Designing a minibinder for a Bacteroidota response regulator domain

The target is a response regulatory domain-containing protein from Bacteroidota, and the sequence used may be just one domain of it.

Target sequence: MTLSSYRVLIVDDNPTFAKALTMLIRSVLGAKLSVLDVATNGKEAIEKALKDERYNVIFMDVNMPEMDGIAATQIINRSLYRDTKIIAVSFLKDINTVKAMLESGAENFLYKDKLTIESIEKVFDISNKFEEKPL

The site spans helices, strands and loops, and mixes hydrophobic side chains with charges of both signs. All structures here are models, and every effect on binding is a prediction, not a measurement.

The binder has 92 residues in three helices and begins without a reliable pose on the target.

Starting sequence: MSKEEIREKLRKKLREVKSKSKSLHAEIIVYNITDKKELEWYLRKFKELIKDAKEIAREFKKLGLDDDFEEAKYTLERLKRVYRQILEKKKQ

The two are predicted to dock like this:
């Protein structure tokens, strides 16, 4: 279901990348972007993600010093796993890294060097038109 | 078979569904699968996993195992989201 406004967290210790990703998200969401925050490490990410006003989407860098994105995602996912979409982002392309992030609770994994407006649109623009609610 | 034994069997099946889905998803990403025949193979695999998750969810609900049911439902919804992503990739 598409939301009318979004609260987004970017988790990355690289300020150049965080700025670039911020610009892409603003371009895609425009007025729908209510809050965009940046955390620079896993501990800060957990603290921000578990506050009372939760994020809809978290972009989580995989390789961070001290606490990596896998560990941070596991902790956040245990607490927020149904309400927050965690998108892994990384330059790392090996299958074990991608599997580990998906196992930790990430919804998807995107390569940092291949991010486009279209790839960011897909993160936010999920349609429910395929079926009625089954069970 | 006892209710507890049935629960553990169903939990094991759900873990296998989750693990297989994540391996298949990772393969599509890492190998950048774009060939339509290959994507059709992955769609068939995810359709099988969706069928399994639906059956597991129904069994948990029949047994009144609410937390297990919610986990199976969440797994099912994630499987459907990945299925949609593969469909979209095939249309490109």
């Amino acid at each position: 279901m598409t939301l009318s406004s979004y609260r987004v967290l970017i988790v990355d210790d690289n300020p150049t990348f965080a700025k670039a990703l911020t610009m892409l998200i603003r371009s895609v969401l425009g007025a729908k972007l209510s809050v965009l925050d940046v955390a620079t490490n896993g501990k800060e990410a957990i603290e921000k993600a578990l506050k009372d006003e939760r994020y809809n989407v978290i972009f989580m860098d995989v390789n961070m010093p001290e606490m990596d994105g896998i560990a941070a995602t596991q902790i956040i996912n245990r607490s927020l796993y149904r309400d927050t979409k965690i998108i892994a982002v990384s330059f790392l392309k090996d299958i074990n890294t991608v599997k580990a992030m998906l196992e930790s609770g990430a919804e998807n994994f995107l390569y940092k060097d291949k991010l486009t407006i279209e790839s960011i649109e897909k993160v936010f623009d999920i349609s429910n038109k395929f079926e009625e609610k089954p069970l | 078979m006892s209710k507890e034994e049935i629960r553990e069997k169903l939990r094991k099946k759900l873990r296998e569904v989750k693990s297989k889905s994540k391996s298949l998803h990772a393969e599509i990403i890492v190998y950048n699968i774009t060939d339509k025949k290959e994507l059709e193979w992955y769609l068939r695999k995810f359709k099988e996993l969706i069928k399994d998750a639906k059956e597991i969810a129904r069994e948990f609900k029949k047994l009144g195992l609410d937390d297990d049911f919610e986990e199976a439902k969440y797994t099912l919804e994630r499987l459907k989201r990945v299925y949609r992503q593969i469909l979209e990739k095939k249309k490109q």

Each round makes one or two replacements in the best binder so far, called the reference, and is judged against it.

Q: What do H25V in the binder's first helix and R78N in its third do?

A: The pair comes out behind in the prediction and is dropped. Neither version docks convincingly, so there are no contacts to explain why.

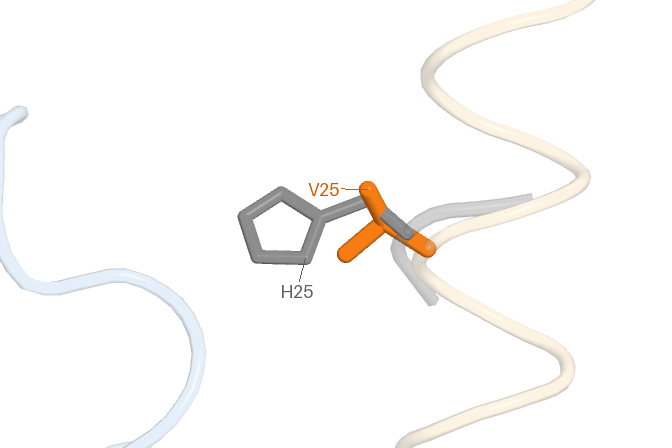
H25V with the old binder laid onto the new pose and no target residue near enough to draw; close-ups show old side chains in gray, new ones in orange and target residues in blue. Here and below, any dashes link polar atoms that lie close in one sampled model; only those that persist from model to model count as bonds in the text.

Q: What about Y31G in the first helix with Y74R in the third?

A: Predicted binding is reduced. Two aromatic rings go, and glycine tends to destabilize helices, but with no dependable pose the cause stays open.

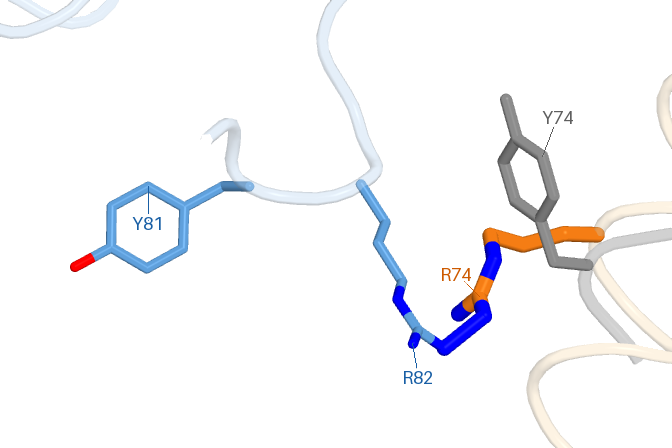
Y74R with target Y81 and R82.

Q: How do R78F and R81K, both in the third helix, fare?

A: Together they are predicted to be deleterious. The binder's placement is still uncertain, and the loss cannot be assigned to either one.

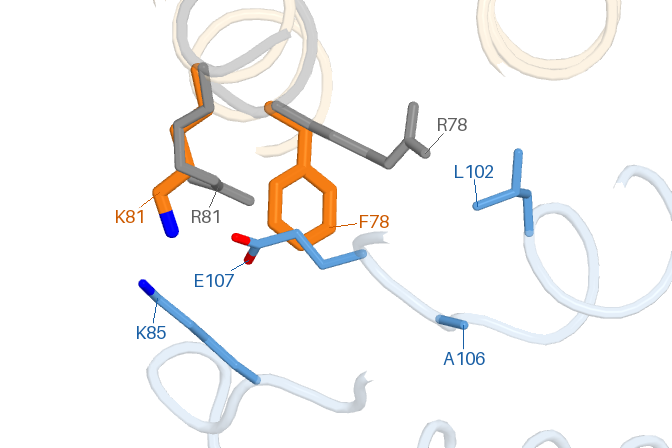
R78F and R81K with target K85, L102, A106 and E107.

Q: What follows from S19I and E27I in the first helix?

A: The predicted effect is negative. Trading two polar side chains for greasy ones yields no settled pose, and the starting design remains the reference.

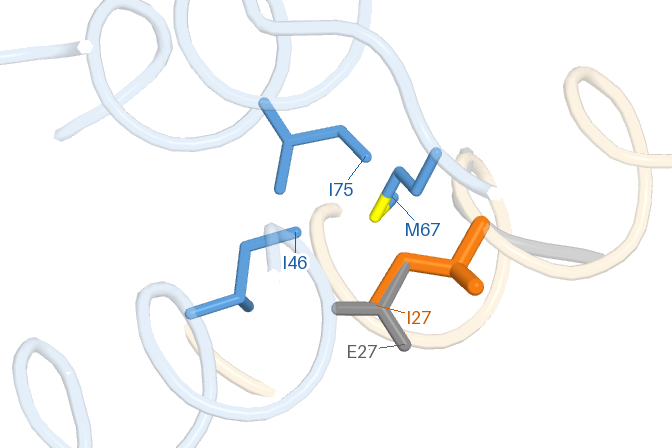
E27I with target I46, M67 and I75, the old binder laid onto the new pose.

Q: What does E70D in the third helix do?

A: Predicted binding is essentially unchanged. The shorter acid keeps the charge, and a backbone hydrogen bond links it to target R82, but the replacement is not kept.

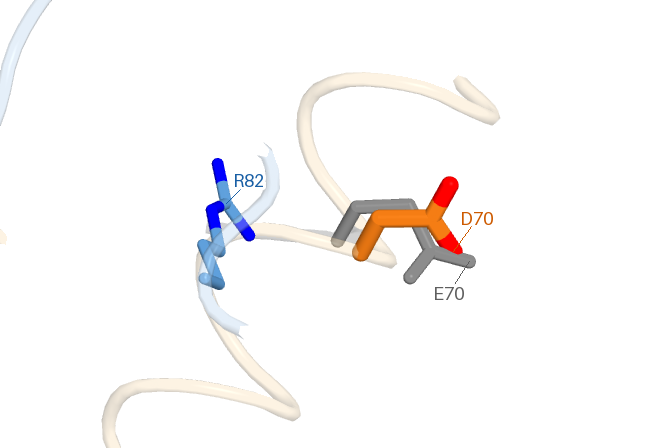
E70D with target R82.

Q: And R15K with S23D, both in the first helix?

A: The pair is predicted to be about neutral and is set aside. The model still cannot place the binder with confidence.

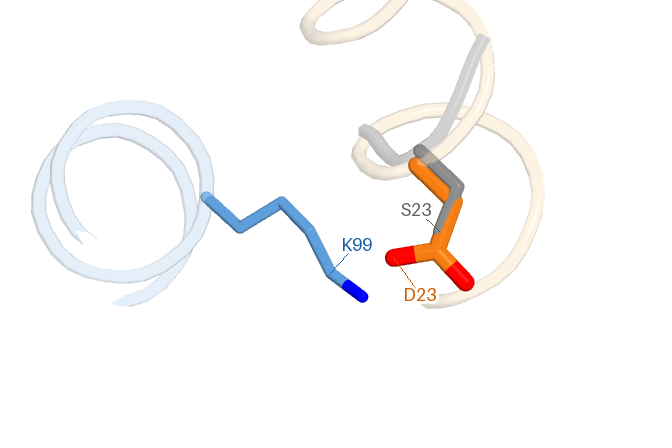
S23D with target K99.

Q: What happens with K22D in the first helix?

A: It comes out ahead in the prediction and becomes the reference. The binder now has a defined pose, with D22 resting against target L102 and E103. An acid so close to E103 should be repelled, so the benefit may come from removing a long, positive lysine near target K99.

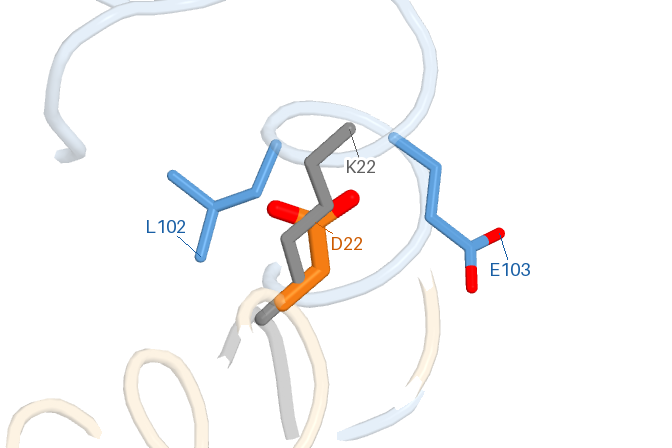
K22D with target L102 and E103.

Q: How does the first helix take S23W and V30N?

A: Predicted binding is greatly reduced, and the pose dissolves. In the reference, binder S23 touches and hydrogen-bonds to target K99, while binder V30 lies against target I95 and V98. Tryptophan may be too bulky for the first spot and asparagine too polar for the second, though the round cannot separate them.

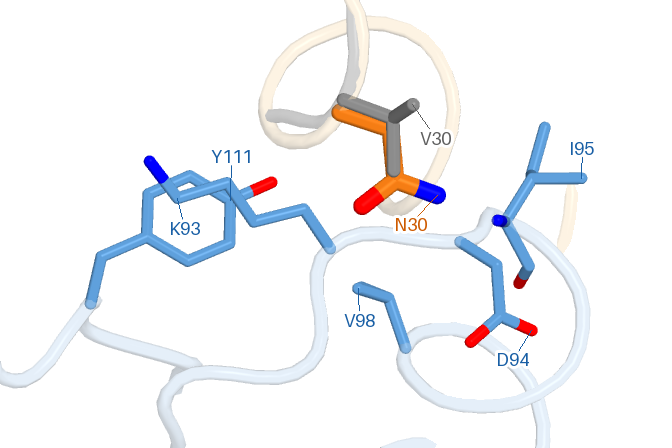
V30N with target K93, D94, I95, V98 and Y111, the variant laid onto the earlier design's pose.

Q: What do D22V in the first helix and K80R in the third bring?

A: Predicted binding is improved, and both enter the reference. Binder V22 keeps the contacts with target L102 and E103, adds K99 and ends the clash of negative charges. Binder position 80 has no lasting target contact either way, so valine is the likelier cause, though it is not tested alone. The gain comes despite two lost hydrogen bonds, from binder S23 to target K99 and from binder R78 to the backbone of target L102.

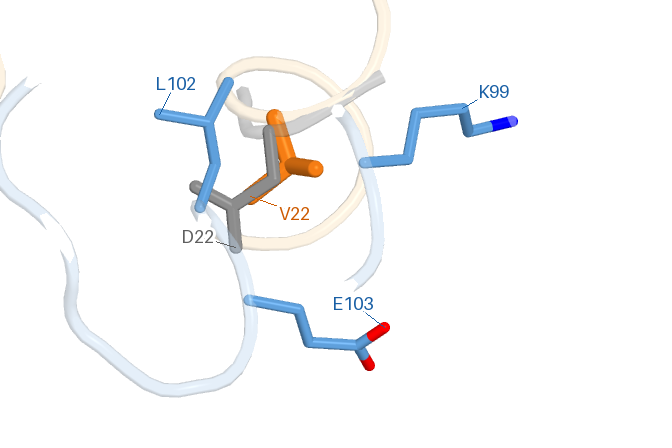
D22V with target K99, L102 and E103.

Q: What is the effect of K73Y in the third helix?

A: It is predicted to be roughly neutral and is not kept. The lysine has no regular partner on the target, whereas the tyrosine reaches L135. That is the last residue of the target sequence, and a chain end may be too mobile to offer much.

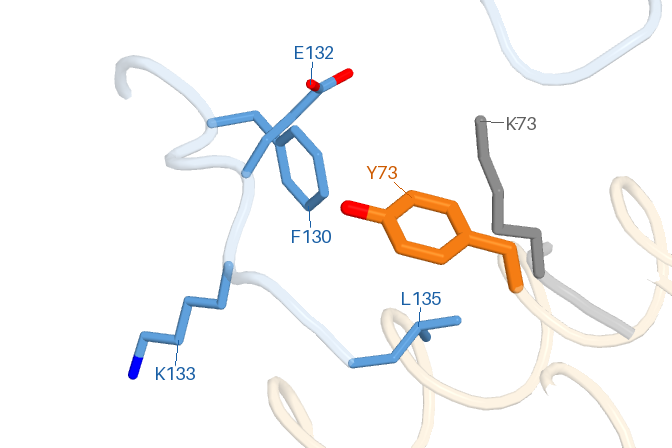
K73Y with target F130, E132, K133 and L135.

Q: What about V30L in the first helix with R58I in the second?

A: The variant comes out behind in the prediction. Binder V30 touches target I95 and V98; leucine keeps I95 but trades V98 for K93 and D94. Binder Y31 also loses target I95, while binder I29 picks up target F109. Binder position 58 stays clear of the target, so the larger leucine plausibly disturbs the hydrophobic fit, although R58I could affect the binder's own fold.

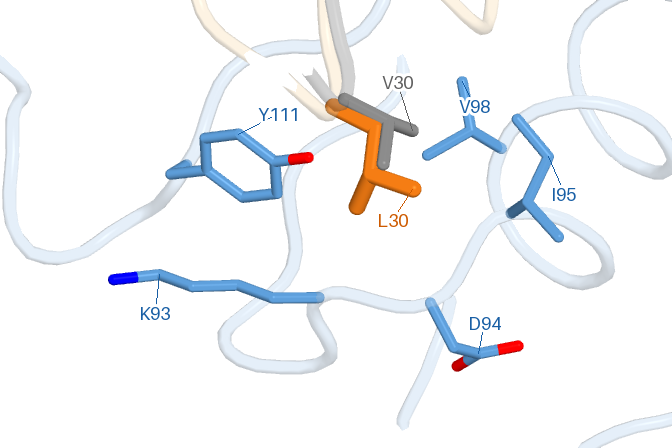
V30L with target K93, D94, I95, V98 and Y111.

Q: What does R84Q in the third helix change?

A: Predicted binding stays about level, and the reference stands. The arginine leans on target F130, while the glutamine finds no consistent partner, and binder V22 slips off target E103. Neither contact appears essential.

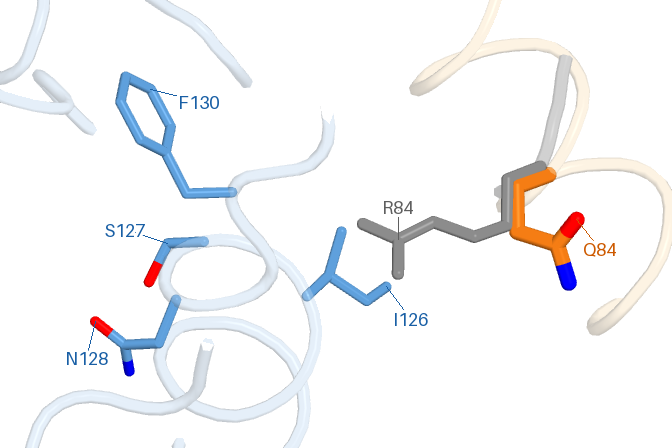
R84Q with target I126, S127, N128 and F130.

Q: How does R78Y fare in the third helix?

A: The predicted effect is negative. Binder R78 lies against target G105 and hydrogen-bonds to the backbone of G105 and A106; with tyrosine, the pose is no longer reliable. Arginine's flexible reach and several hydrogen-bond donors probably suit this loop better than a rigid ring. The earlier variants with asparagine or phenylalanine here also trailed in the prediction, though each carried a second replacement.

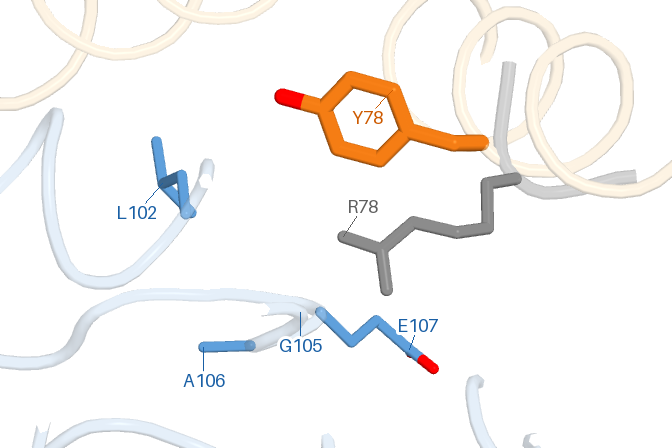
R78Y with target L102, G105, A106 and E107.

Q: What does Y74R in the third helix do on its own?

A: It is predicted to be deleterious. Binder Y74 rests on target R82, and arginine keeps that contact but sets one positive charge beside another. The salt bridge from binder E71 to R82 also disappears. Repulsion is a likely reason for the loss.

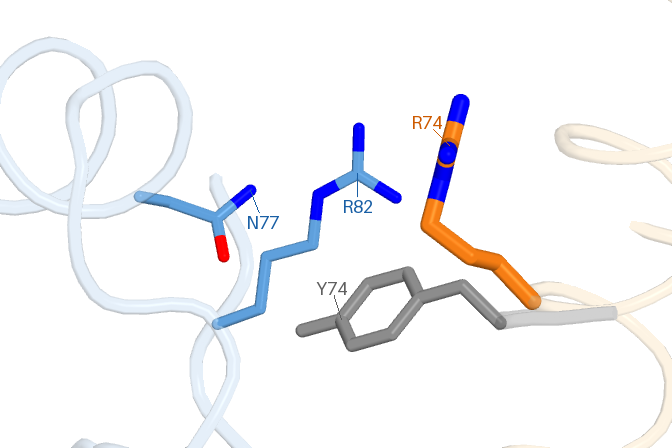
Y74R with target N77 and R82.

Q: What comes of S23D in the first helix with W41N in the second?

A: Predicted binding is greatly improved, and both join the reference. Binder S23 only grazes target K99, but aspartate forms a salt bridge with it. The gain holds even though binder E71 loses its bridge to target R82 and binder K73 drifts near that same positive charge.

The new bridge is an appealing explanation, and S23D's neutral showing alongside R15K came before the binder had a pose. Still, W41N may contribute indirectly, even though neither residue there steadily contacts the target.

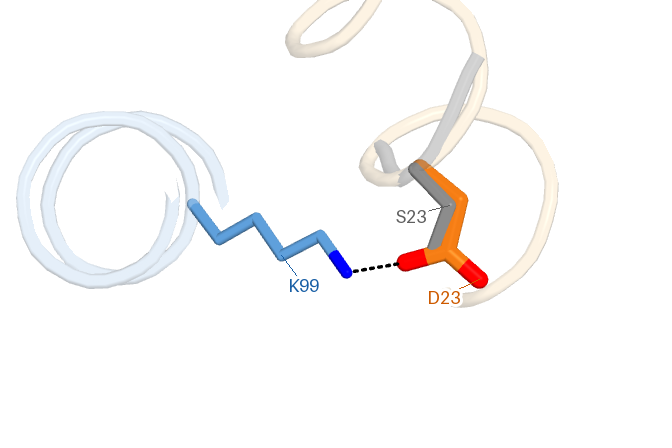
S23D with target K99.

Q: What do K73Y and E77Q do together in the third helix?

A: Predicted binding is about unchanged, so neither is kept. Tyrosine removes the positive charge near target R82 and touches L135, while glutamine, unlike the glutamate before it, meets target E132. Both hydrogen-bond to the backbone of target K133. Elsewhere, binder A57 reaches target L135, binder D23 packs against target K99, and binder R78 trades packing on target G105 for a hydrogen bond to the L102 backbone. Again, added contacts with the target's tail bring no predicted benefit.

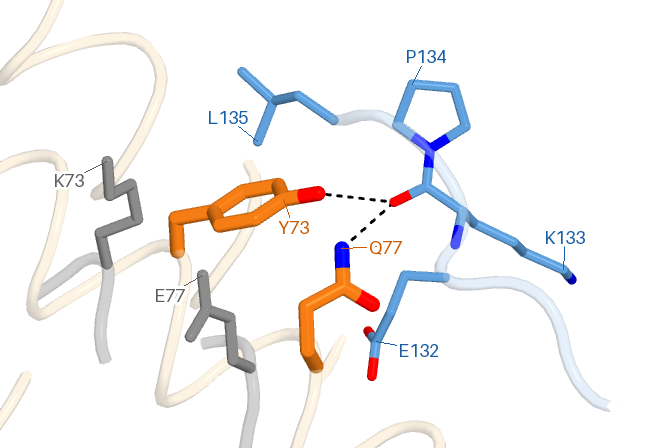
K73Y and E77Q with target E132, K133, P134 and L135.

The best design overall carries K22V, S23D, W41N and K80R. It comes out far ahead of the start in the prediction, and its interface is modeled with confidence.

Final sequence: MSKEEIREKLRKKLREVKSKSVDLHAEIIVYNITDKKELENYLRKFKELIKDAKEIAREFKKLGLDDDFEEAKYTLERLRRVYRQILEKKKQ

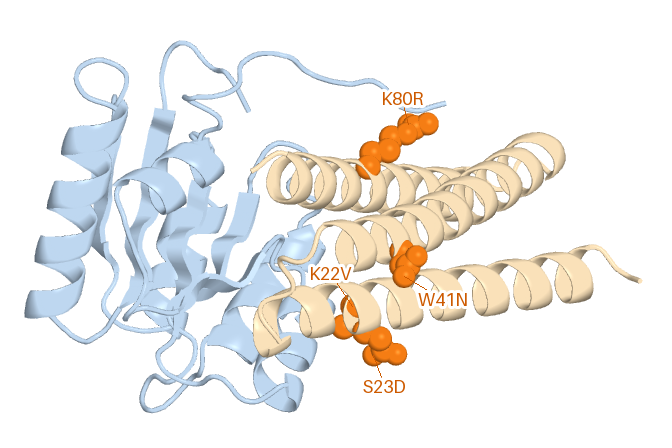
The whole final complex, with the target in pale blue, the binder in pale orange and side chains that differ from the start as orange spheres.

For the first helix, the predictions favor compact hydrophobic side chains against target I95, V98, K99 and L102. Binder V22 and V30 fill this role, supported by A26, I29 and Y31, while H25 hydrogen-bonds to target N108. They also favor an acid at binder position 23 to pair with target K99.

The third helix supplies polar contacts. The predictions favor arginine at binder position 78, facing the backbone of the target's G105 and A106 loop, and tyrosine over arginine at position 74, which finally hydrogen-bonds to target N77. Binder R81 forms a salt bridge with target E107, binder Q85 hydrogen-bonds to target E107 and N108, and binder Q92 to target K122, though none of these is tested alone.

The predictions argue against a charge at binder position 22, a positive one at 74 and a ring at 78. Less certainly, since these come from paired replacements, they disfavor a bulky residue at 23 and a larger or polar one at 30. Reaching for the target's tail earns nothing in these models.